Substitutions in a minibinder against Devosia hemerythrin

The target is hemerythrin from Devosia, and the sequence shown may be one domain of it. Its site combines helical surfaces with a nearby loop, and is faced mainly by helices 2 and 3 of a 94-residue minibinder.

Target sequence: MCGDCQPTDTVIDVRMIAPRLRHPMIFTAFENLGSGEAFIIINDHDPRPLQYQFAAEYPDQVDWAYEAQGPEVWQVRVTRRAA

Starting binder: QLFEGSLDFDYNNLTRSTVSELFNLVISAFSSKRVRRKLRIYKRIFVKAEKRFTAAQFDDIMIMNADFAEENGGTLEVEQLSETRGRVIIRAHQ

Predicted complex (target, then binder):
């Protein structure tokens, strides 16, 4: 259930992940990205707090693009910016 | 040097002040200058960004702080006080 996904996209469906595992999985996925690479987050609500956490941890390094904005499904493409 | 602190909150009234108080509580639990500086940066970003937060967003913020607490030798737990009210409890060795 990924509207703009390509077969090679890494997708993290937060709805299927226990709350305590979400941060490690999401931030590890980001740290594994090369310059210009991206992964997709799918959530059941606006993950804006996660955007703010990325801004705090990786200032100026993260591109955050909504691909679906609810009401039931939220999809965000998280891209590591080129240095 | 056991620290224990708590904050009551109302899911029907989640404001900048509520989030600011949550971060202040978590900051007060840790003595490390590096940890406190990082938390103050988070606080500034979150408080500046939104006037109000949804219940799901506040839950995300509480979980984020719980993960952070566990990484630094503390715990953050949430008690349900009623259908709409909760209590955050943080414990740490300082």
């Amino acid at each position: 259930m990924c509207g703009d996904c390509q077969p090679t996209d890494t997708v993290i469906d937060v709805r299927m992940i226990a709350p305590r595992l979400r941060h490690p999985m999401i931030f590890t996925a980001f740290e594994n990205l090369g310059s210009g690479e991206a992964f997709i987050i799918i959530n059941d609500h606006d993950p804006r707090p996660l955007q703010y956490q990325f801004a705090a941890e990786y200032p100026d390094q993260v591109d955050w693009a909504y691909e679906a904005q609810g009401p039931e499904v939220w999809q965000v493409r998280v891209t590591r910016r080129a240095a | 040097q056991l620290f224990e602190g708590s904050l009551d909150f109302d899911y029907n009234n989640l404001t900048r002040s509520t989030v600011s108080e949550l971060f202040n509580l978590v900051i007060s639990a840790f003595s490390s200058k590096r940890v406190r500086r990082k938390l103050r940066i988070y606080k500034r970003i979150f408080v500046k960004a939104e006037k109000r937060f949804t219940a799901a967003q506040f839950d995300d913020i509480m979980i984020m702080n719980a993960d952070f607490a566990e990484e630094n030798g503390g715990t953050l737990e949430v008690e349900q006080l009623s259908e709409t009210r909760g209590r955050v409890i943080i414990r740490a060795h300082q």

All structures and outcomes here come from computation, not measurement. Each trial makes one substitution in the baseline, the best binder so far.

1. What does Ile41Arg do in helix 2? Prediction: Modelled binding is stronger, and the substitution is carried forward. Ile41 only grazes target Ala56, whereas arginine hydrogen-bonds to that residue's backbone. A long side chain with a donor at its tip probably suits this spot better than a hydrocarbon.

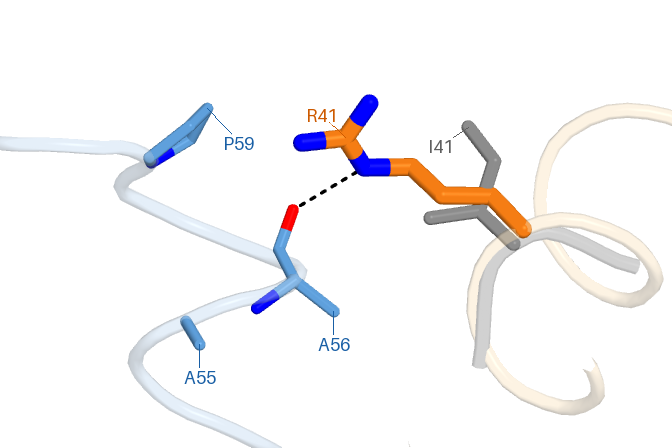
Ile41Arg, with the old side chain in gray, the new one in orange, and target Ala55, Ala56 and Pro59 in blue. Throughout, dashed lines are the polar contacts of just the one model drawn; the description keeps to bonds found in a majority of the models.

2. How does Asp67Asn fare in helix 3? Prediction: Computed affinity rises, and Asn67 joins the baseline. Aspartate makes only marginal contact with target His23. Asparagine hydrogen-bonds to the backbone of target Arg20, and binder Ile63 now packs against that arginine too. The amide may help by supplying a donor that aspartate lacks.

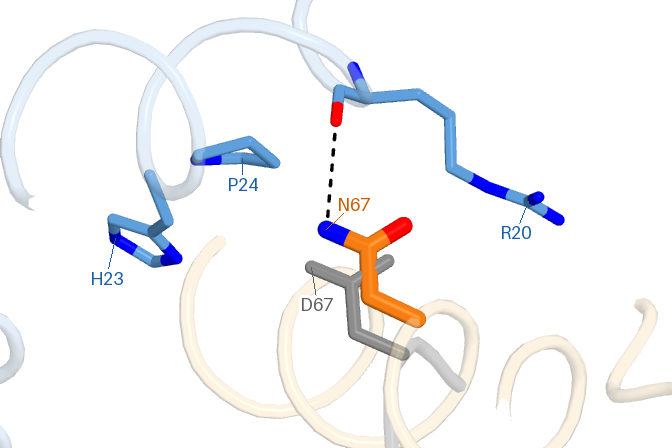
Asp67Asn beside target Arg20, His23 and Pro24.

3. What follows from Lys38His in helix 2? Prediction: The variant is expected to bind far more weakly, so Lys38 stays. Lysine forms a salt bridge with target Glu57, which histidine scarcely reaches. Being shorter and mostly uncharged, histidine is probably a poor partner for this carboxylate.

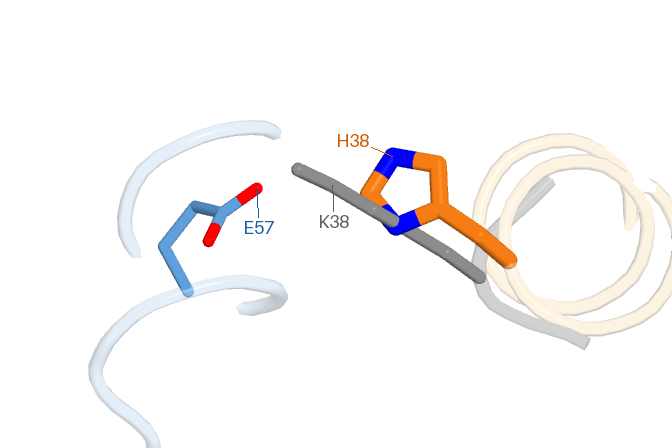
Lys38His beside target Glu57.

4. What is the effect of Ala56Ile in the binder's helix 3? Prediction: Modelled affinity falls sharply, and alanine is kept. Its methyl group rests against target His45. Isoleucine cannot be placed reliably, so crowding by the larger side chain is only a guess.

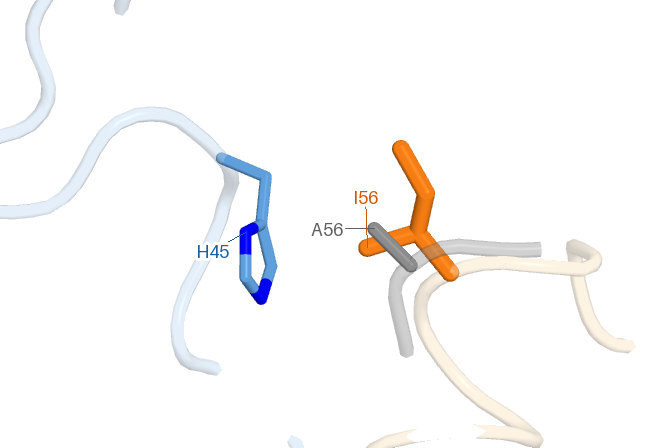
Binder Ala56Ile beside target His45.

5. What happens with Arg41Asp? Prediction: Computed binding is much weaker, and Arg41 remains. The hydrogen bond to the backbone of target Ala56 disappears, and aspartate finds no lasting contact. It cannot donate that bond, and its charge may also be unwelcome near target Glu57.

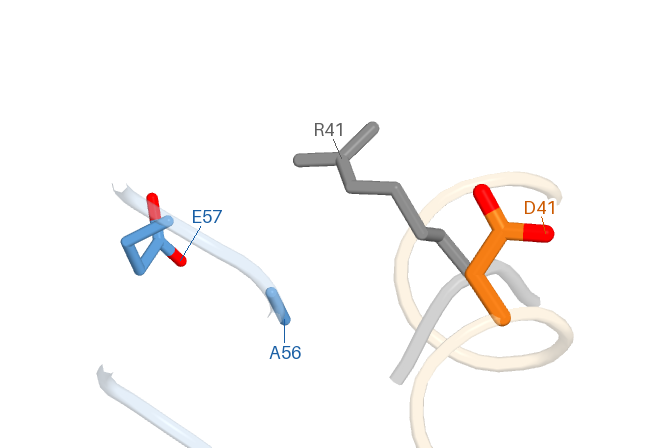
Arg41Asp with target Ala56 and Glu57.

6. Does Met64Val in helix 3 change anything? Prediction: It is computed to be strongly unfavorable and is dropped. Both side chains lie against target Gln53, so the contacts do not explain the result. Flexible methionine may fill the space more fully than short, branched valine.

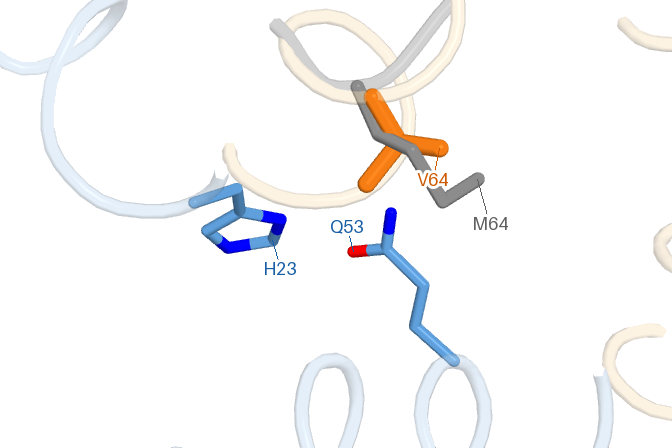
Met64Val with target His23 and Gln53.

7. What does Phe53Trp do in the loop between helices 2 and 3? Prediction: The design is expected to bind far more tightly and becomes the baseline. Phenylalanine has no consistent contact with the target, while tryptophan packs against target Pro49 and Tyr52. Its larger ring system plausibly spans the gap to this nonpolar patch.

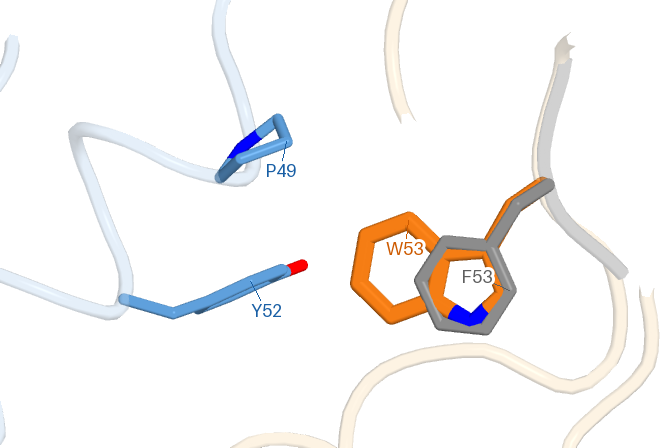
Phe53Trp with target Pro49 and Tyr52.

8. How does Asp60Thr fare in helix 3? Prediction: Modelled affinity falls steeply, so Asp60 stays. Aspartate hydrogen-bonds to target His45 and lies against both it and target Pro49; threonine keeps only the proline contact. Binder Tyr42, Gln57 and Ile63 also lose interactions with target Glu57, Asp46 and Arg20, respectively, suggesting a disturbance across the interface.

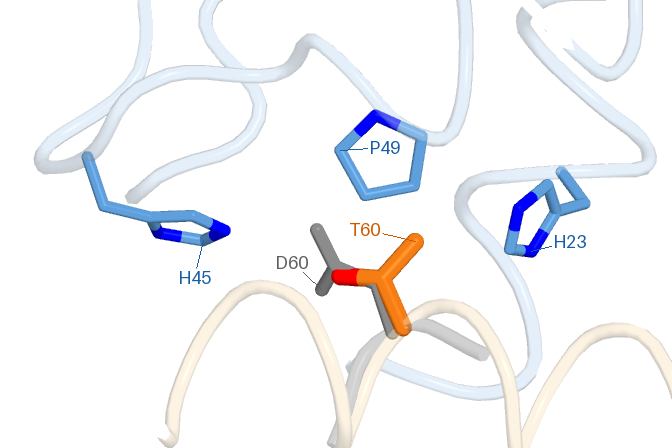
Asp60Thr with target His23, His45 and Pro49.

9. What comes of Glu50Val in the loop after helix 2? Prediction: Computed binding is weaker, and Glu50 is retained. In the baseline, glutamate forms a salt bridge with target Arg48 and both hydrogen-bonds to and leans on target Tyr52. Valine merely brushes the tyrosine, and the missing polar interactions probably account for the loss.

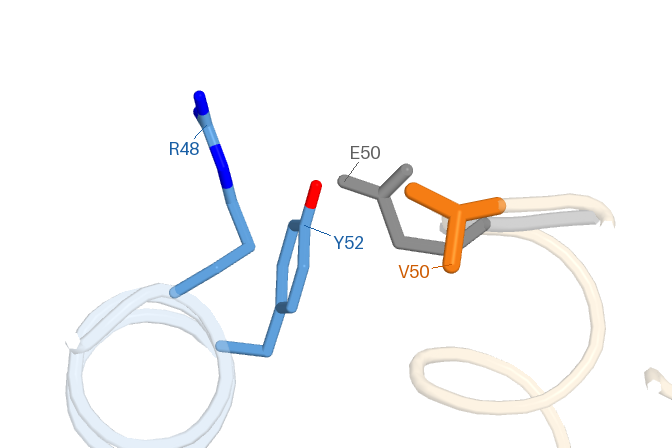
Glu50Val with target Arg48 and Tyr52.

10. What is the effect of Phe46Trp in helix 2? Prediction: It is computed to be highly unfavorable, leaving Phe46 in place. Either ring touches target Pro49, Tyr52 and Gln53, so the contacts alone offer no explanation. The space may already be well filled by phenylalanine.

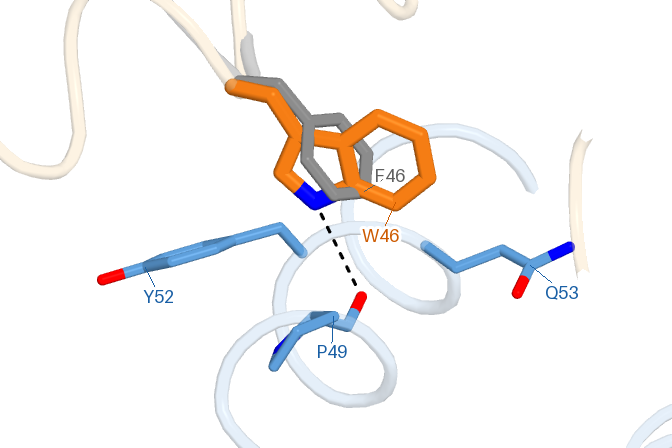
Phe46Trp with target Pro49, Tyr52 and Gln53.

11. What happens with Asp60Gln? Prediction: Modelled binding is far weaker, and the baseline stands. Glutamine preserves the hydrogen bond to target His45 and the local packing, and binder Arg41 gains a salt bridge with target Glu57. However, binder Tyr42 and Trp53 stop packing against target Glu57 and Pro49, respectively, and binder Gln57 loses its hydrogen bond to target Asp46. Extra length or lost charge could be responsible.

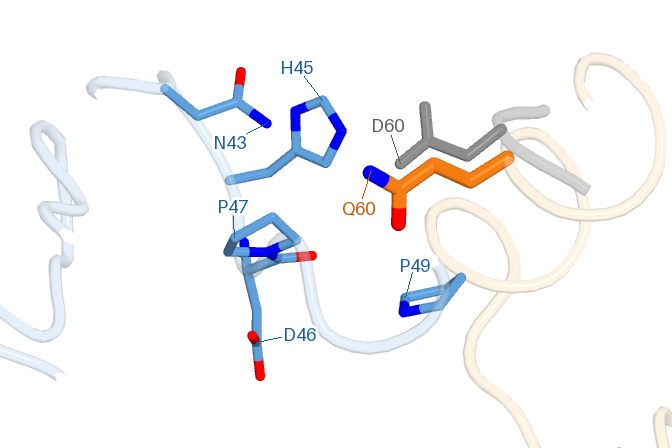
Asp60Gln with target His45, Asp46 and Pro49.

12. Does Lys38Arg make a difference? Prediction: Computed affinity is about the same, and Lys38 is kept. Arginine forms the same salt bridge with target Glu57. Together with the histidine result, this suggests that the position needs a positive charge with enough reach.

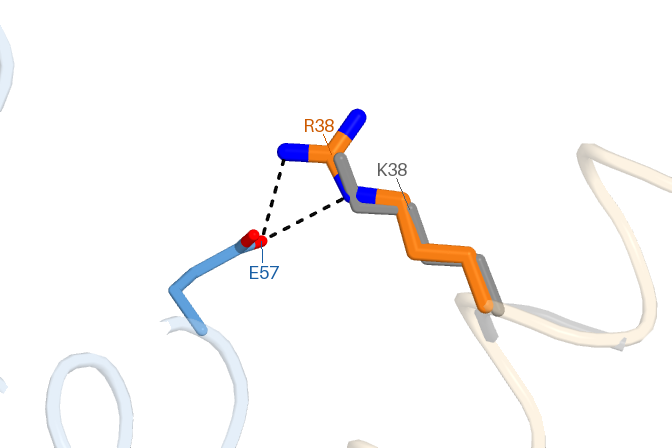
Lys38Arg beside target Glu57.

13. What does Ile61Val do in helix 3? Prediction: Modelled binding is essentially unchanged, and Ile61 remains. Both residues rest on target Pro49, so isoleucine's extra carbon appears to add little.

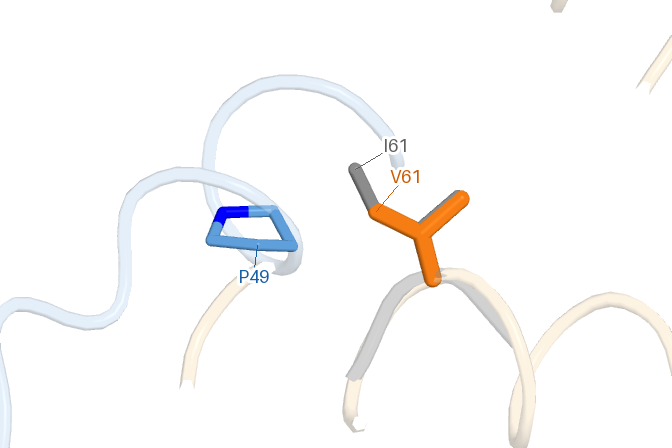
Ile61Val beside target Pro49.

14. How does Asp60Asn fare? Prediction: The variant is expected to bind much more weakly and is set aside. Asparagine still hydrogen-bonds to target His45 and touches target Pro49, but no longer packs against the histidine. Binder Tyr42, Gln57 and Ile63 lose the same interactions as with threonine. All three replacements are neutral, and this one nearly matches aspartate in size, so the negative charge probably matters.

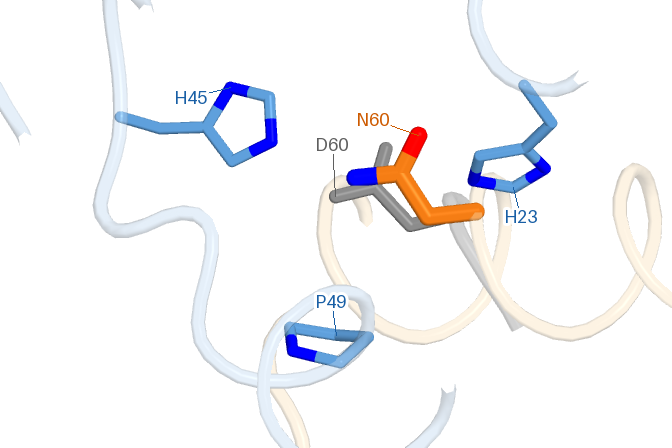
Asp60Asn with target His23, His45 and Pro49.

15. What follows from Gln57Tyr in helix 3? Prediction: Computed affinity falls greatly, so Gln57 stays. Glutamine hydrogen-bonds to the backbone of target Asp46 and touches target Pro49. Tyrosine spreads over target His45, Asp46, Arg48 and Pro49 and hydrogen-bonds to the aspartate. Yet binder Trp53 and Ile61 lose their packing with target Pro49, as does binder Tyr42 with target Glu57. The ring may gain its contacts at other residues' expense.

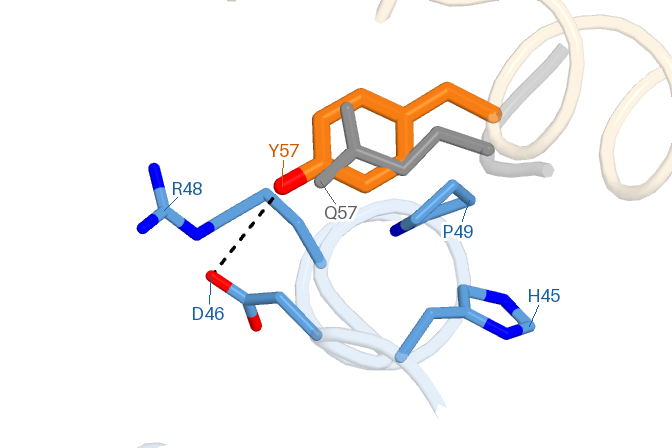
Gln57Tyr with target His45, Asp46, Arg48 and Pro49.

16. What comes of Ile45Val in helix 2? Prediction: Modelled affinity holds roughly level, and Ile45 is retained. Valine keeps the packing against target Tyr52 and Ala56. Target Glu57 switches its salt bridge from binder Lys38 to binder Arg41 and loses its packing with binder Tyr42, changes that may offset one another.

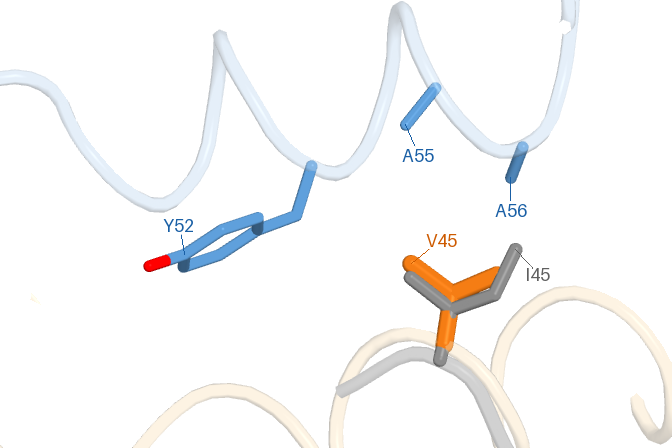
Ile45Val with target Tyr52, Ala55 and Ala56.

17. What does Trp53Val do? Prediction: Computed binding is much weaker, and Trp53 stays. Tryptophan's packing against target Pro49 and Tyr52 is lost, with nothing stable in its place. Like phenylalanine, valine seems too small to reach the patch from this loop.

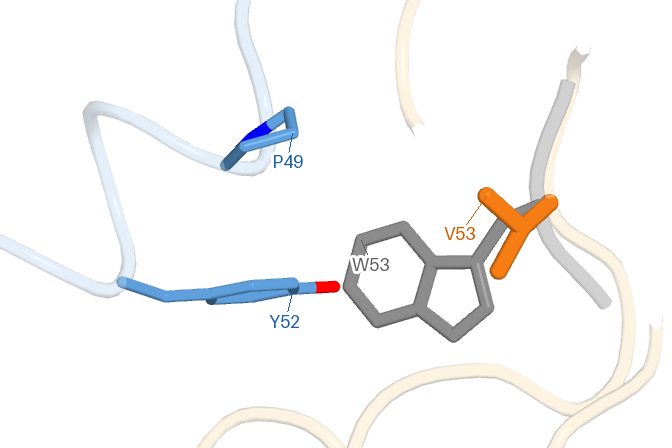
Trp53Val with target Pro49 and Tyr52.

The best design overall is Ile41Arg + Phe53Trp + Asp67Asn. It is predicted to bind far more tightly than the start, and its interface is modelled with confidence.

Final binder: QLFEGSLDFDYNNLTRSTVSELFNLVISAFSSKRVRRKLRRYKRIFVKAEKRWTAAQFDDIMIMNANFAEENGGTLEVEQLSETRGRVIIRAHQ

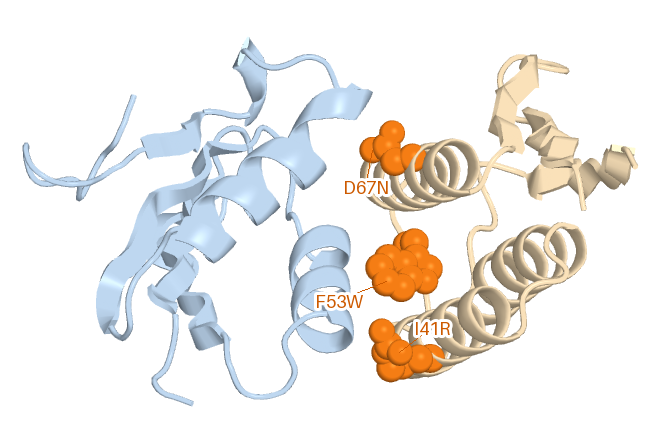
The final complex, with the target in pale blue, the binder in pale orange, and the side chains that differ from the start as orange spheres.

What does this target want from a binder? The predictions favor well-fitted nonpolar cover over target Pro49 and Tyr52, with tryptophan at binder position 53 but phenylalanine at 46. Alongside them, binder positions 45 and 61 each accept isoleucine or valine. Near target His45, they favor aspartate at binder position 60, alanine at 56 and glutamine at 57, while binder Met64 is preferred against target Gln53.

Around this core, they favor polar partners on the binder: lysine or arginine at 38 for target Glu57, glutamate at 50 for target Arg48 and Tyr52, and Arg41 and Asn67 for hydrogen bonds to the target's backbone. They argue against removing the charge at binder positions 38, 50 or 60, placing aspartate at 41, shrinking 53 or 64, and adding bulk at 46, 56 or 57, even when the larger residue touches more of the target.